Q: The target is a putative DNA-binding transcriptional regulator from Enterobacteriaceae, possibly just one domain of it: MGWQTRMLELRDKQLIGTNHYHQIRSTLFMMMEWDAEIRERIGVLNYIQQRTGISRSVIAEVLSALRKREYIQMNKGKLVSVTRLPDDY

The starting binder is a nanobody: EVQLQASGGGFVQPGGSLRLSCAASGADFGNWDAGWFRQAPGKEREFVSAIEGAGGSNHYYADSVKGRFTISRDNSKNTVYLQMNSLRAEDTATYYCAWLYLYEDGDFYLYWGQGTQVTVSS

Modelled complex:
Amino acid sequence: MGWQTRMLELRDKQLIGTNHYHQIRSTLFMMMEWDAEIRERIGVLNYIQQRTGISRSVIAEVLSALRKREYIQMNKGKLVSVTRLPDDY
Amino acid sequence: EVQLQASGGGFVQPGGSLRLSCAASGADFGNWDAGWFRQAPGKEREFVSAIEGAGGSNHYYADSVKGRFTISRDNSKNTVYLQMNSLRAEDTATYYCAWLYLYEDGDFYLYWGQGTQVTVSS
Repeated sequence: MGWQTRMLELRDKQLIGTNHYHQIRSTLFMMMEWDAEIRERIGVLNYIQQRTGISRSVIAEVLSALRKREYIQMNKGKLVSVTRLPDDY
Repeated sequence: EVQLQASGGGFVQPGGSLRLSCAASGADFGNWDAGWFRQAPGKEREFVSAIEGAGGSNHYYADSVKGRFTISRDNSKNTVYLQMNSLRAEDTATYYCAWLYLYEDGDFYLYWGQGTQVTVSS
């Protein structure tokens, strides 16, 4: 059983912070419905903060983790693609 | 080069208090956001608290620490603090400070300090 599978199992059993992640996840999916030219102009962190009111530190931590695991691709803070997003962070 | 030094951790009994500090050097941090995260053994890193830089005054807390922890900053010292009161065994973790730089073009960079250990036990 891989580390990523173990992480998902642990997350299912933990009580922490899932509302913020779900708001960020929902916003990322909405941004992927935009034309790419618009996504290339809008900073992902700033837009998510505007839409959700979540602290910029939390958004940055989540985006960095998702990028490191290749669930999303960003270029200079702009959203390029979403391959898939886990149900829980 | 940006460098972060977290300190103030230690061993404390339940109900006790600790104050963590995270000093930043290598830039002018007045406009940066700063925050604290923690990671207990076998668990994911979790958010604890954050404070915005110039242009914002918002303070943020995880539900688990609201009313017990207070975040503050001293821009003259480029330092963020976490005052932790009414400590519980579940607060035992390595605490990490983070400083967030936001570029004008929308890019960002999140810098992490080395952790400081907090152990709450009888």

Where do they meet?

A: Numbering each chain sequentially, the site centres on the target's helical residues Leu45, Gln49 and Arg56 to Ser64, with Ser55, Lys76 and Gly77 in loops and Met74 and Lys78 in strands. The binder's CDR3 supplies Leu100, Leu102, Phe108 and Leu110 for packing, while its framework residues Phe37, Phe47, Tyr60 and Trp112 lie against the target's Glu61, Val58 and Ser55. All structures and outcomes here are predictions, with no measured affinity behind them.

Q: The first round is N31D+A50S, with the starting design as the baseline. The binder's Asn31 in CDR1 has no steady contact, and Ala50 in CDR2 grazes target Ser55 and Ser57. Would this help or hurt?

A: Neither, really: predicted binding is about the same, so the baseline stays. Ser50 gains a hydrogen bond to target Ser55, while Asp31 makes no lasting contact.

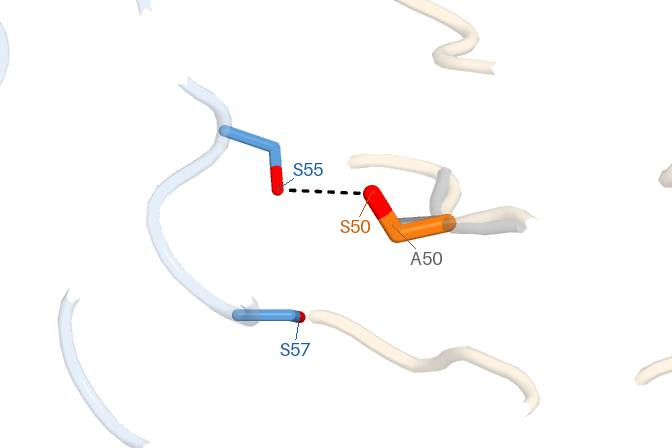
A50S beside target Ser55 and Ser57, with the old side chain gray, the new one orange and target residues blue. Each close-up shows one of several predicted models, with close polar atoms joined by dashes; the text goes by what most predictions agree on, which may be fewer bonds.

Q: In D33S+A50N+D105M, Ala50 changes again. Asp33 in CDR1 forms a salt bridge with target Arg56, and Asp105 in CDR3 makes a backbone hydrogen bond to target Lys78. Gain or loss?

A: Seemingly a large loss, with no dependable pose predicted. Serine cannot replace the charge that pairs with Arg56, a plausible cause, though the three mutations cannot be separated.

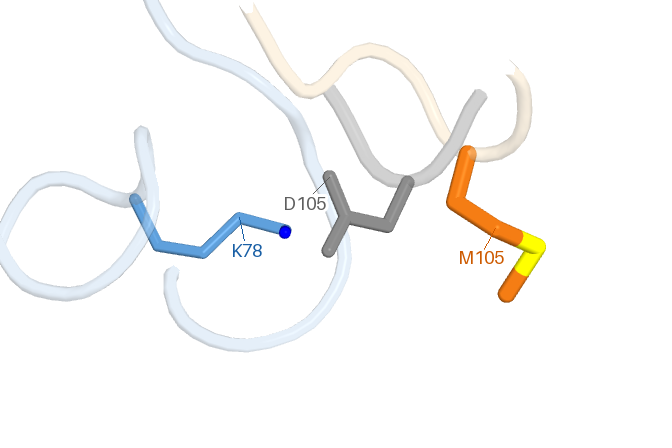
D105M near target Lys78, overlaid on the earlier pose.

Q: Rate D33W+E52Q+L102Y. Besides Asp33, it replaces Glu52 in CDR2, which brushes target Arg56, and Leu102, which rests on target Leu45 and Arg56.

A: Very harmful, most likely: the model finds no convincing placement. Two acids near Arg56 disappear and two bulky rings arrive, so lost charge pairing and crowding are both suspects.

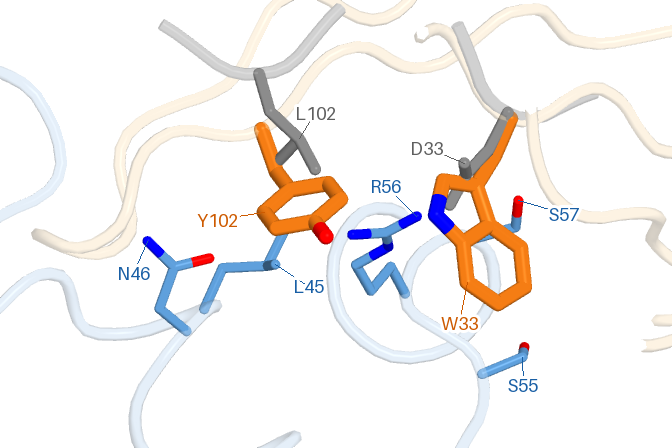
L102Y and D33W near target Leu45, Arg56 and Ser57, overlaid on the earlier pose.

Q: Next is A34Y+D107S+F108L. Ala34 in CDR1 skims target Ser57. In CDR3, Asp107 lies against target Lys76 and Gly77, and Phe108 against target Leu45, Ala60, Leu63 and Met74. Stronger or weaker?

A: Much weaker in the prediction, and the pose is uncertain. Leucine may cover that hydrophobic patch less well than phenylalanine, but the bulk of Tyr34 or the loss of Asp107 could also be responsible.

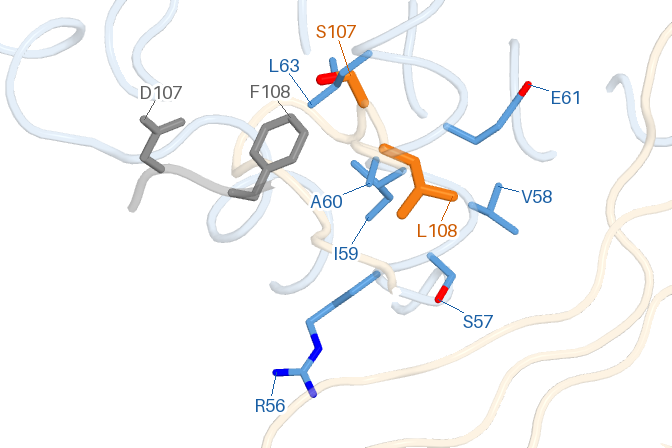
F108L and D107S with target Ala60, Glu61 and Leu63, overlaid on the earlier pose.

Q: Would G53N+L102M+Y109E help or hurt? Gly53 in CDR2 just reaches target Arg56, Leu102 sits on target Leu45 and Arg56, and Tyr109 in CDR3 has no steady contact.

A: Help, by prediction, and this becomes the baseline. Met102 keeps leucine's partners, Asn53 still only grazes Arg56, and Glu109 stays out of contact. The unchanged Glu52 gains hydrogen bonds to target Gln49 and the backbone of target Arg56. The loops may settle more favorably, but no single mutation can take the credit.

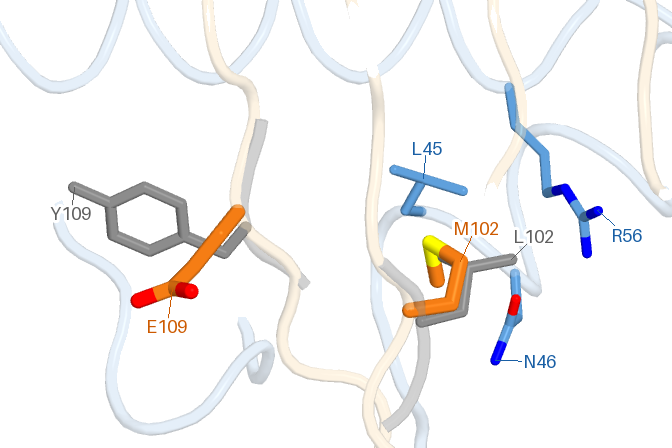
L102M and Y109E with target Leu45, Asn46 and Arg56.

Q: D107F+F108Y changes the residue against target Lys76 and Gly77 and the ring on the target's hydrophobic patch. Gain or loss?

A: A large predicted loss, without a reliable pose. Tyrosine's hydroxyl may be costly to bury among nonpolar side chains, and Phe107 gives up a negative charge beside a lysine.

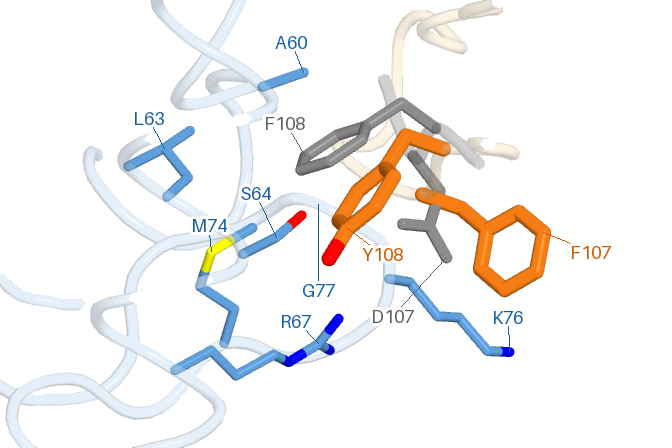
F108Y and D107F near target Leu63, Met74, Lys76 and Gly77, overlaid on the earlier pose.

Q: Rate D107T+L110Q. Asp107 lies on the same target loop, and Leu110 covers target Ala60 and Glu61.

A: Very harmful, most likely. Thr107 hardly reaches Lys76 and Gly77, and Gln110 trades leucine's packing for a hydrogen bond to the backbone of target Ser57. That bond probably cannot repay the loss of close contact at two positions.

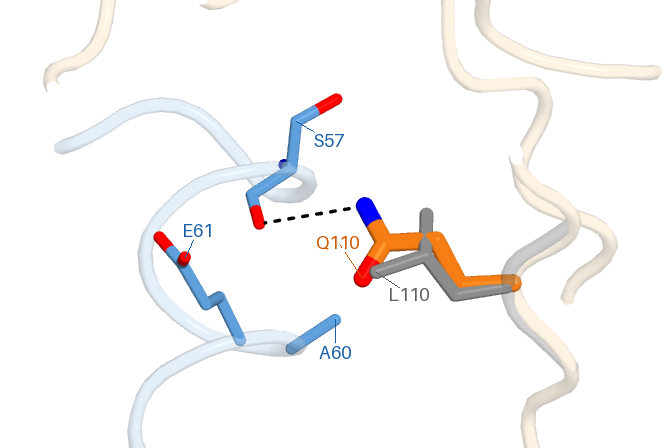
L110Q with target Ser57, Ala60 and Glu61, the old binder overlaid on the new pose.

Q: In A50S+N58R, Ala50 grazes target Ser55 and Ser57, while Asn58 in CDR2 has no steady contact. Stronger or weaker?

A: Stronger, as modelled, and both mutations join the baseline. Ser50 again hydrogen-bonds to target Ser55, and Arg58 lightly touches target Gln49. A50S brought no gain alongside N31D, so Arg58 or the changed background may matter, although so light a contact explains little.

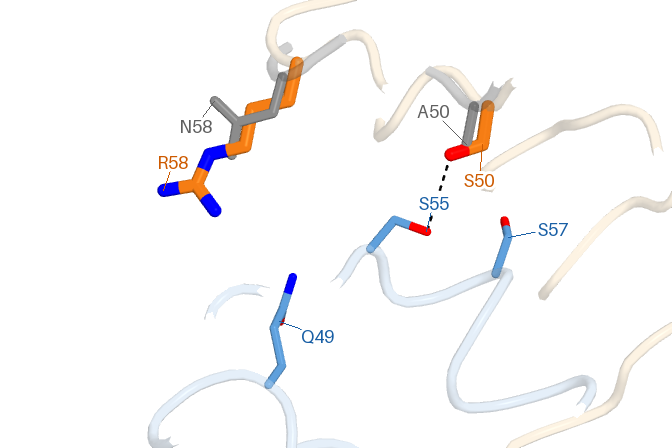
A50S and N58R with target Gln49, Ser55 and Ser57.

Q: Would L100K+D105E+F108Y help or hurt? Leu100 rests on target Arg56 and Ala60, Asp105 has its backbone bond to target Lys78, and Phe108 covers the hydrophobic patch.

A: Hurt badly, the prediction says, leaving no trustworthy pose. Lys100 would put a positive charge beside Arg56. Tyr108 appears in a second large loss, though again with other mutations.

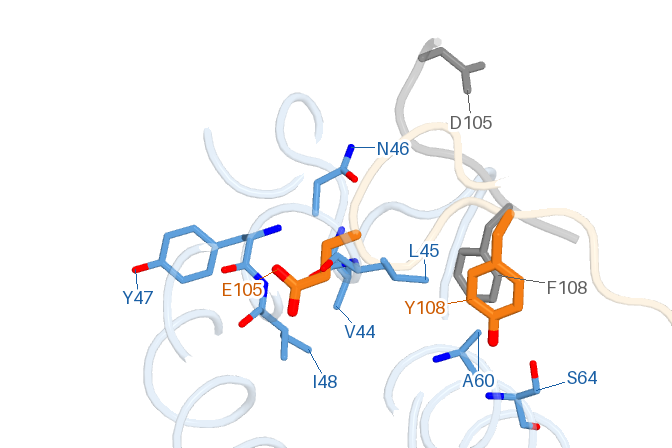
F108Y and D105E near target Leu45, Ala60 and Ser64, overlaid on the earlier pose.

Q: N31D+E104Y changes a CDR1 and a CDR3 residue, neither in steady contact with the target. Gain or loss?

A: Seemingly neither; a predicted wash, and the baseline stays. Neither replacement engages the target, which probably explains the tolerance.

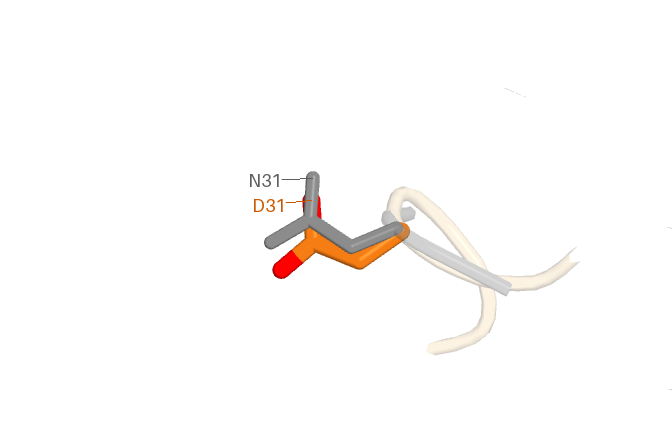
N31D, with no target residue close enough to be drawn.

Q: Rate M102K+D107E. Met102 lies on target Leu45 and Arg56. Asp107 touches target Lys76 and now hydrogen-bonds to the backbone of target Gly77.

A: Harmful, most likely. Glu107 looks well accommodated, with a salt bridge to target Arg67 and hydrogen bonds to the backbone of Lys76 and Gly77. Lys102 keeps the packing but brings its positive charge close to Arg56, and that repulsion may outweigh the added bonds.

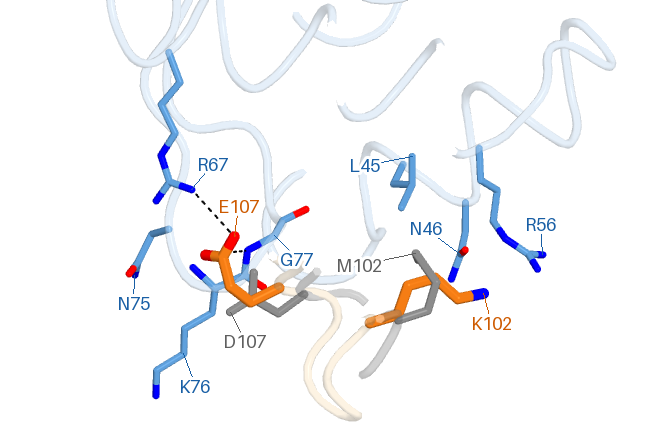
D107E and M102K with target Leu45, Arg56, Arg67, Lys76 and Gly77.

Q: In S50F+N53D, Ser50 has its hydrogen bond to target Ser55, and Asn53 grazes target Arg56. Stronger or weaker?

A: Predicted to be much weaker. Phe50 presses on target Ser57 and lacks the hydrogen bond, while Asp53 forms no salt bridge with Arg56. Elsewhere, the binder's Asp107 loses its bond to target Gly77 and its Glu44 meets target Tyr89. These distant changes suggest that the ring shifts the whole binder.

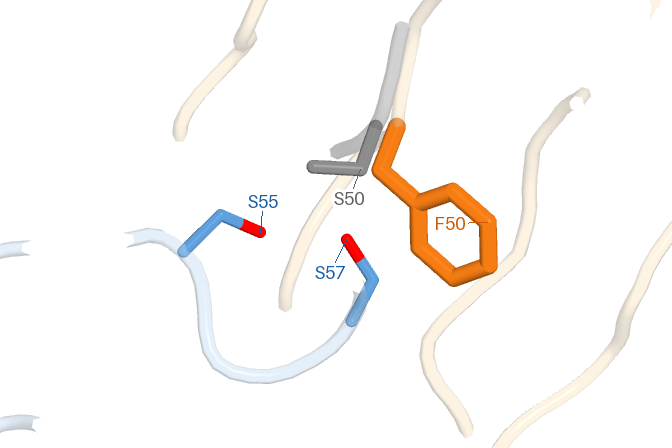
S50F with target Ser55 and Ser57.

Q: Would E52D+D105N help or hurt? Glu52 lies against target Arg56 and hydrogen-bonds to its backbone and to target Gln49. Asp105 has the backbone bond to target Lys78.

A: Neither, really, in the prediction, so the baseline stands. Asp52 exchanges the hydrogen bonds for a salt bridge with Arg56, while Phe37 loses its packing on target Ser57 and Met102 its packing on Arg56. These changes may cancel. Asn105 keeps the backbone bond, which evidently needs no side-chain charge.

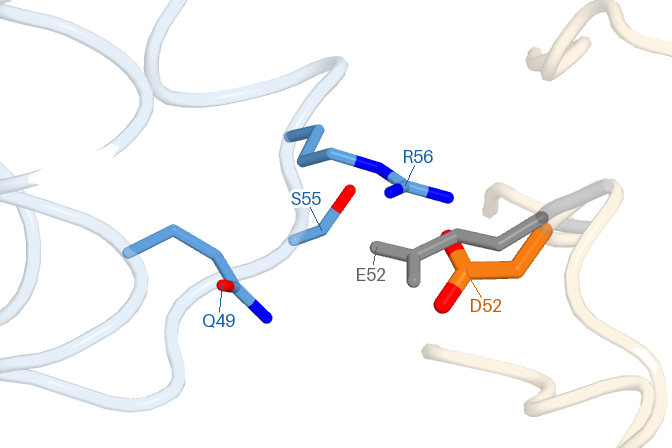
E52D with target Gln49, Ser55 and Arg56.

Q: L100F+L110W replaces the two leucines flanking target Ala60, one also touching target Arg56 and the other target Glu61. Gain or loss?

A: Seemingly a large loss, with no settled pose predicted. Both replacements are hydrophobic, so size or shape is the likelier problem: at least one ring may not fit against the helix.

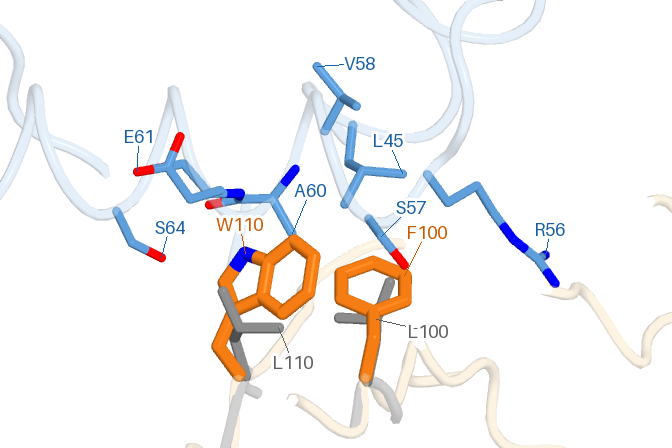
L100F and L110W near target Arg56, Ala60 and Glu61, overlaid on the earlier pose.

Q: Rate A34G+S50A+M102E. Ala34 skims target Ser57, Ser50 bonds to target Ser55, and Met102 rests on target Leu45 and Arg56.

A: Very harmful, most likely. Gly34 still skims Ser57, and Ala50 loses the hydrogen bond. Glu102 forms a salt bridge with Arg56 but no longer packs on Leu45. Tyr60, Leu100 and Asp105 pick up contacts with target Gln49, Leu45 and Lys76, respectively, while the bonds to target Gly77 and Lys78 vanish. Taken with the lysine variant, this suggests that position 102 prefers a nonpolar side chain to either charge, though neither is tested alone.

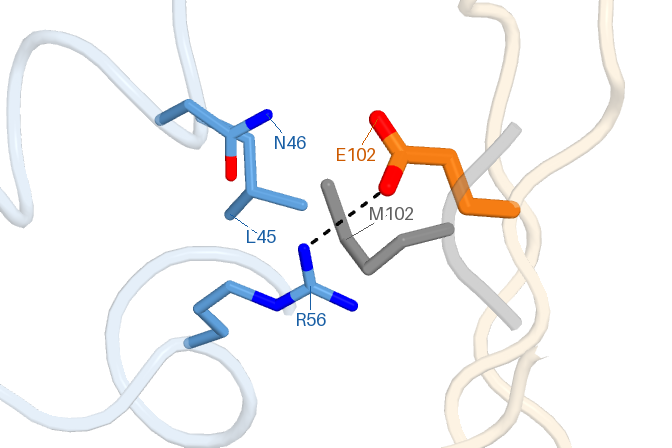
M102E with target Leu45, Asn46 and Arg56.

Q: In A54P+Y101R, neither Ala54 in CDR2 nor Tyr101 in CDR3 has a steady target contact. Stronger or weaker?

A: Stronger, by prediction, and this is the new baseline. Neither replacement makes a lasting contact, but Glu52 lets go of target Gln49, packs on target Ser55 and hydrogen-bonds to both the side chain and backbone of target Ser57. Proline may stiffen CDR2 in a helpful shape, though Arg101 could also contribute.

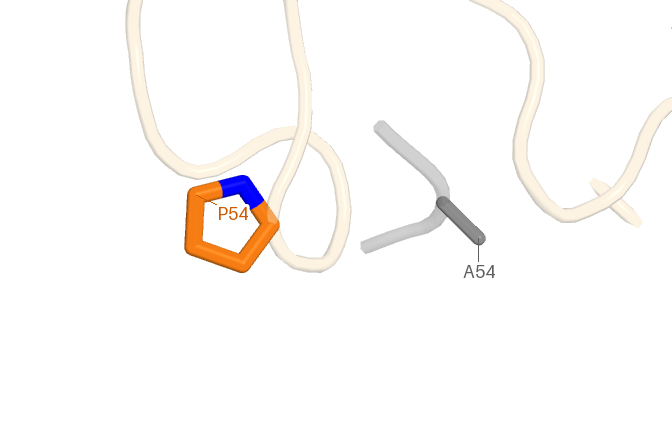
A54P, the old binder overlaid on the new pose, with no target residue close enough to be drawn.

Q: Would S50W+E52A help or hurt? Ser50 now only brushes target Ser55 and Ser57, while Glu52 lies on target Ser55 and Arg56 and hydrogen-bonds to Arg56 and Ser57.

A: Hurt badly, as modelled, and no credible pose emerges. Alanine cannot make glutamate's side-chain bonds, and tryptophan probably crowds a spot that has suited only small residues.

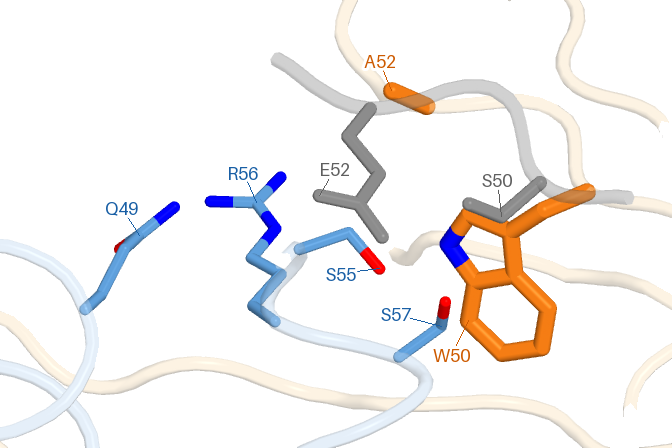
E52A and S50W near target Ser55, Arg56 and Ser57, overlaid on the earlier pose.

Q: Which design is best overall?

A: The one carrying A50S+G53N+A54P+N58R+Y101R+L102M+Y109E. It is predicted to bind far better than the start, and its interface is modelled with confidence: EVQLQASGGGFVQPGGSLRLSCAASGADFGNWDAGWFRQAPGKEREFVSSIENPGGSRHYYADSVKGRFTISRDNSKNTVYLQMNSLRAEDTATYYCAWLRMYEDGDFELYWGQGTQVTVSS

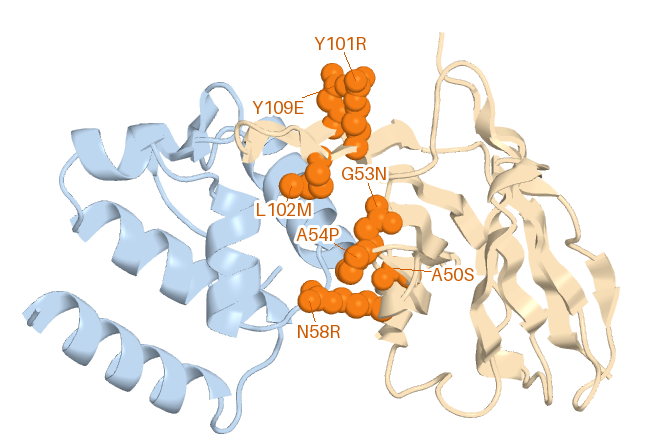
The final complex, with the target pale blue, the binder pale orange and side chains that differ from the start as orange spheres.

Q: What does this target want from a binder?

A: The predictions favor acids around target Arg56: Asp33 for the salt bridge, and at position 52 a glutamate that hydrogen-bonds to Arg56 and Ser57, though aspartate is tolerated in an earlier baseline. They favor a nonpolar CDR3 face, with Phe108 on the target's Leu45, Ala60, Leu63 and Met74, leucines at 100 and 110, and methionine or leucine at 102.

At the edge, Asp107 holds the target's Lys76 and Gly77, and position 105 bonds to target Lys78 through the backbone. The framework's Phe37, Phe47, Tyr60 and Trp112 complete the surface, with the binder's Arg45 forming a salt bridge to target Glu61, though none of these is varied.

The predictions argue against large rings at 50, 100 or 110, charges at 100 or 102, and replacing Phe108. Positive charge near target Arg56 calls for caution, although the best design tolerates Arg58 there. Because mutations come in groups, these preferences are inferences. An added hydrogen bond or salt bridge does not ensure a predicted gain, and the gains here come with the core packing kept and the residues around it changed.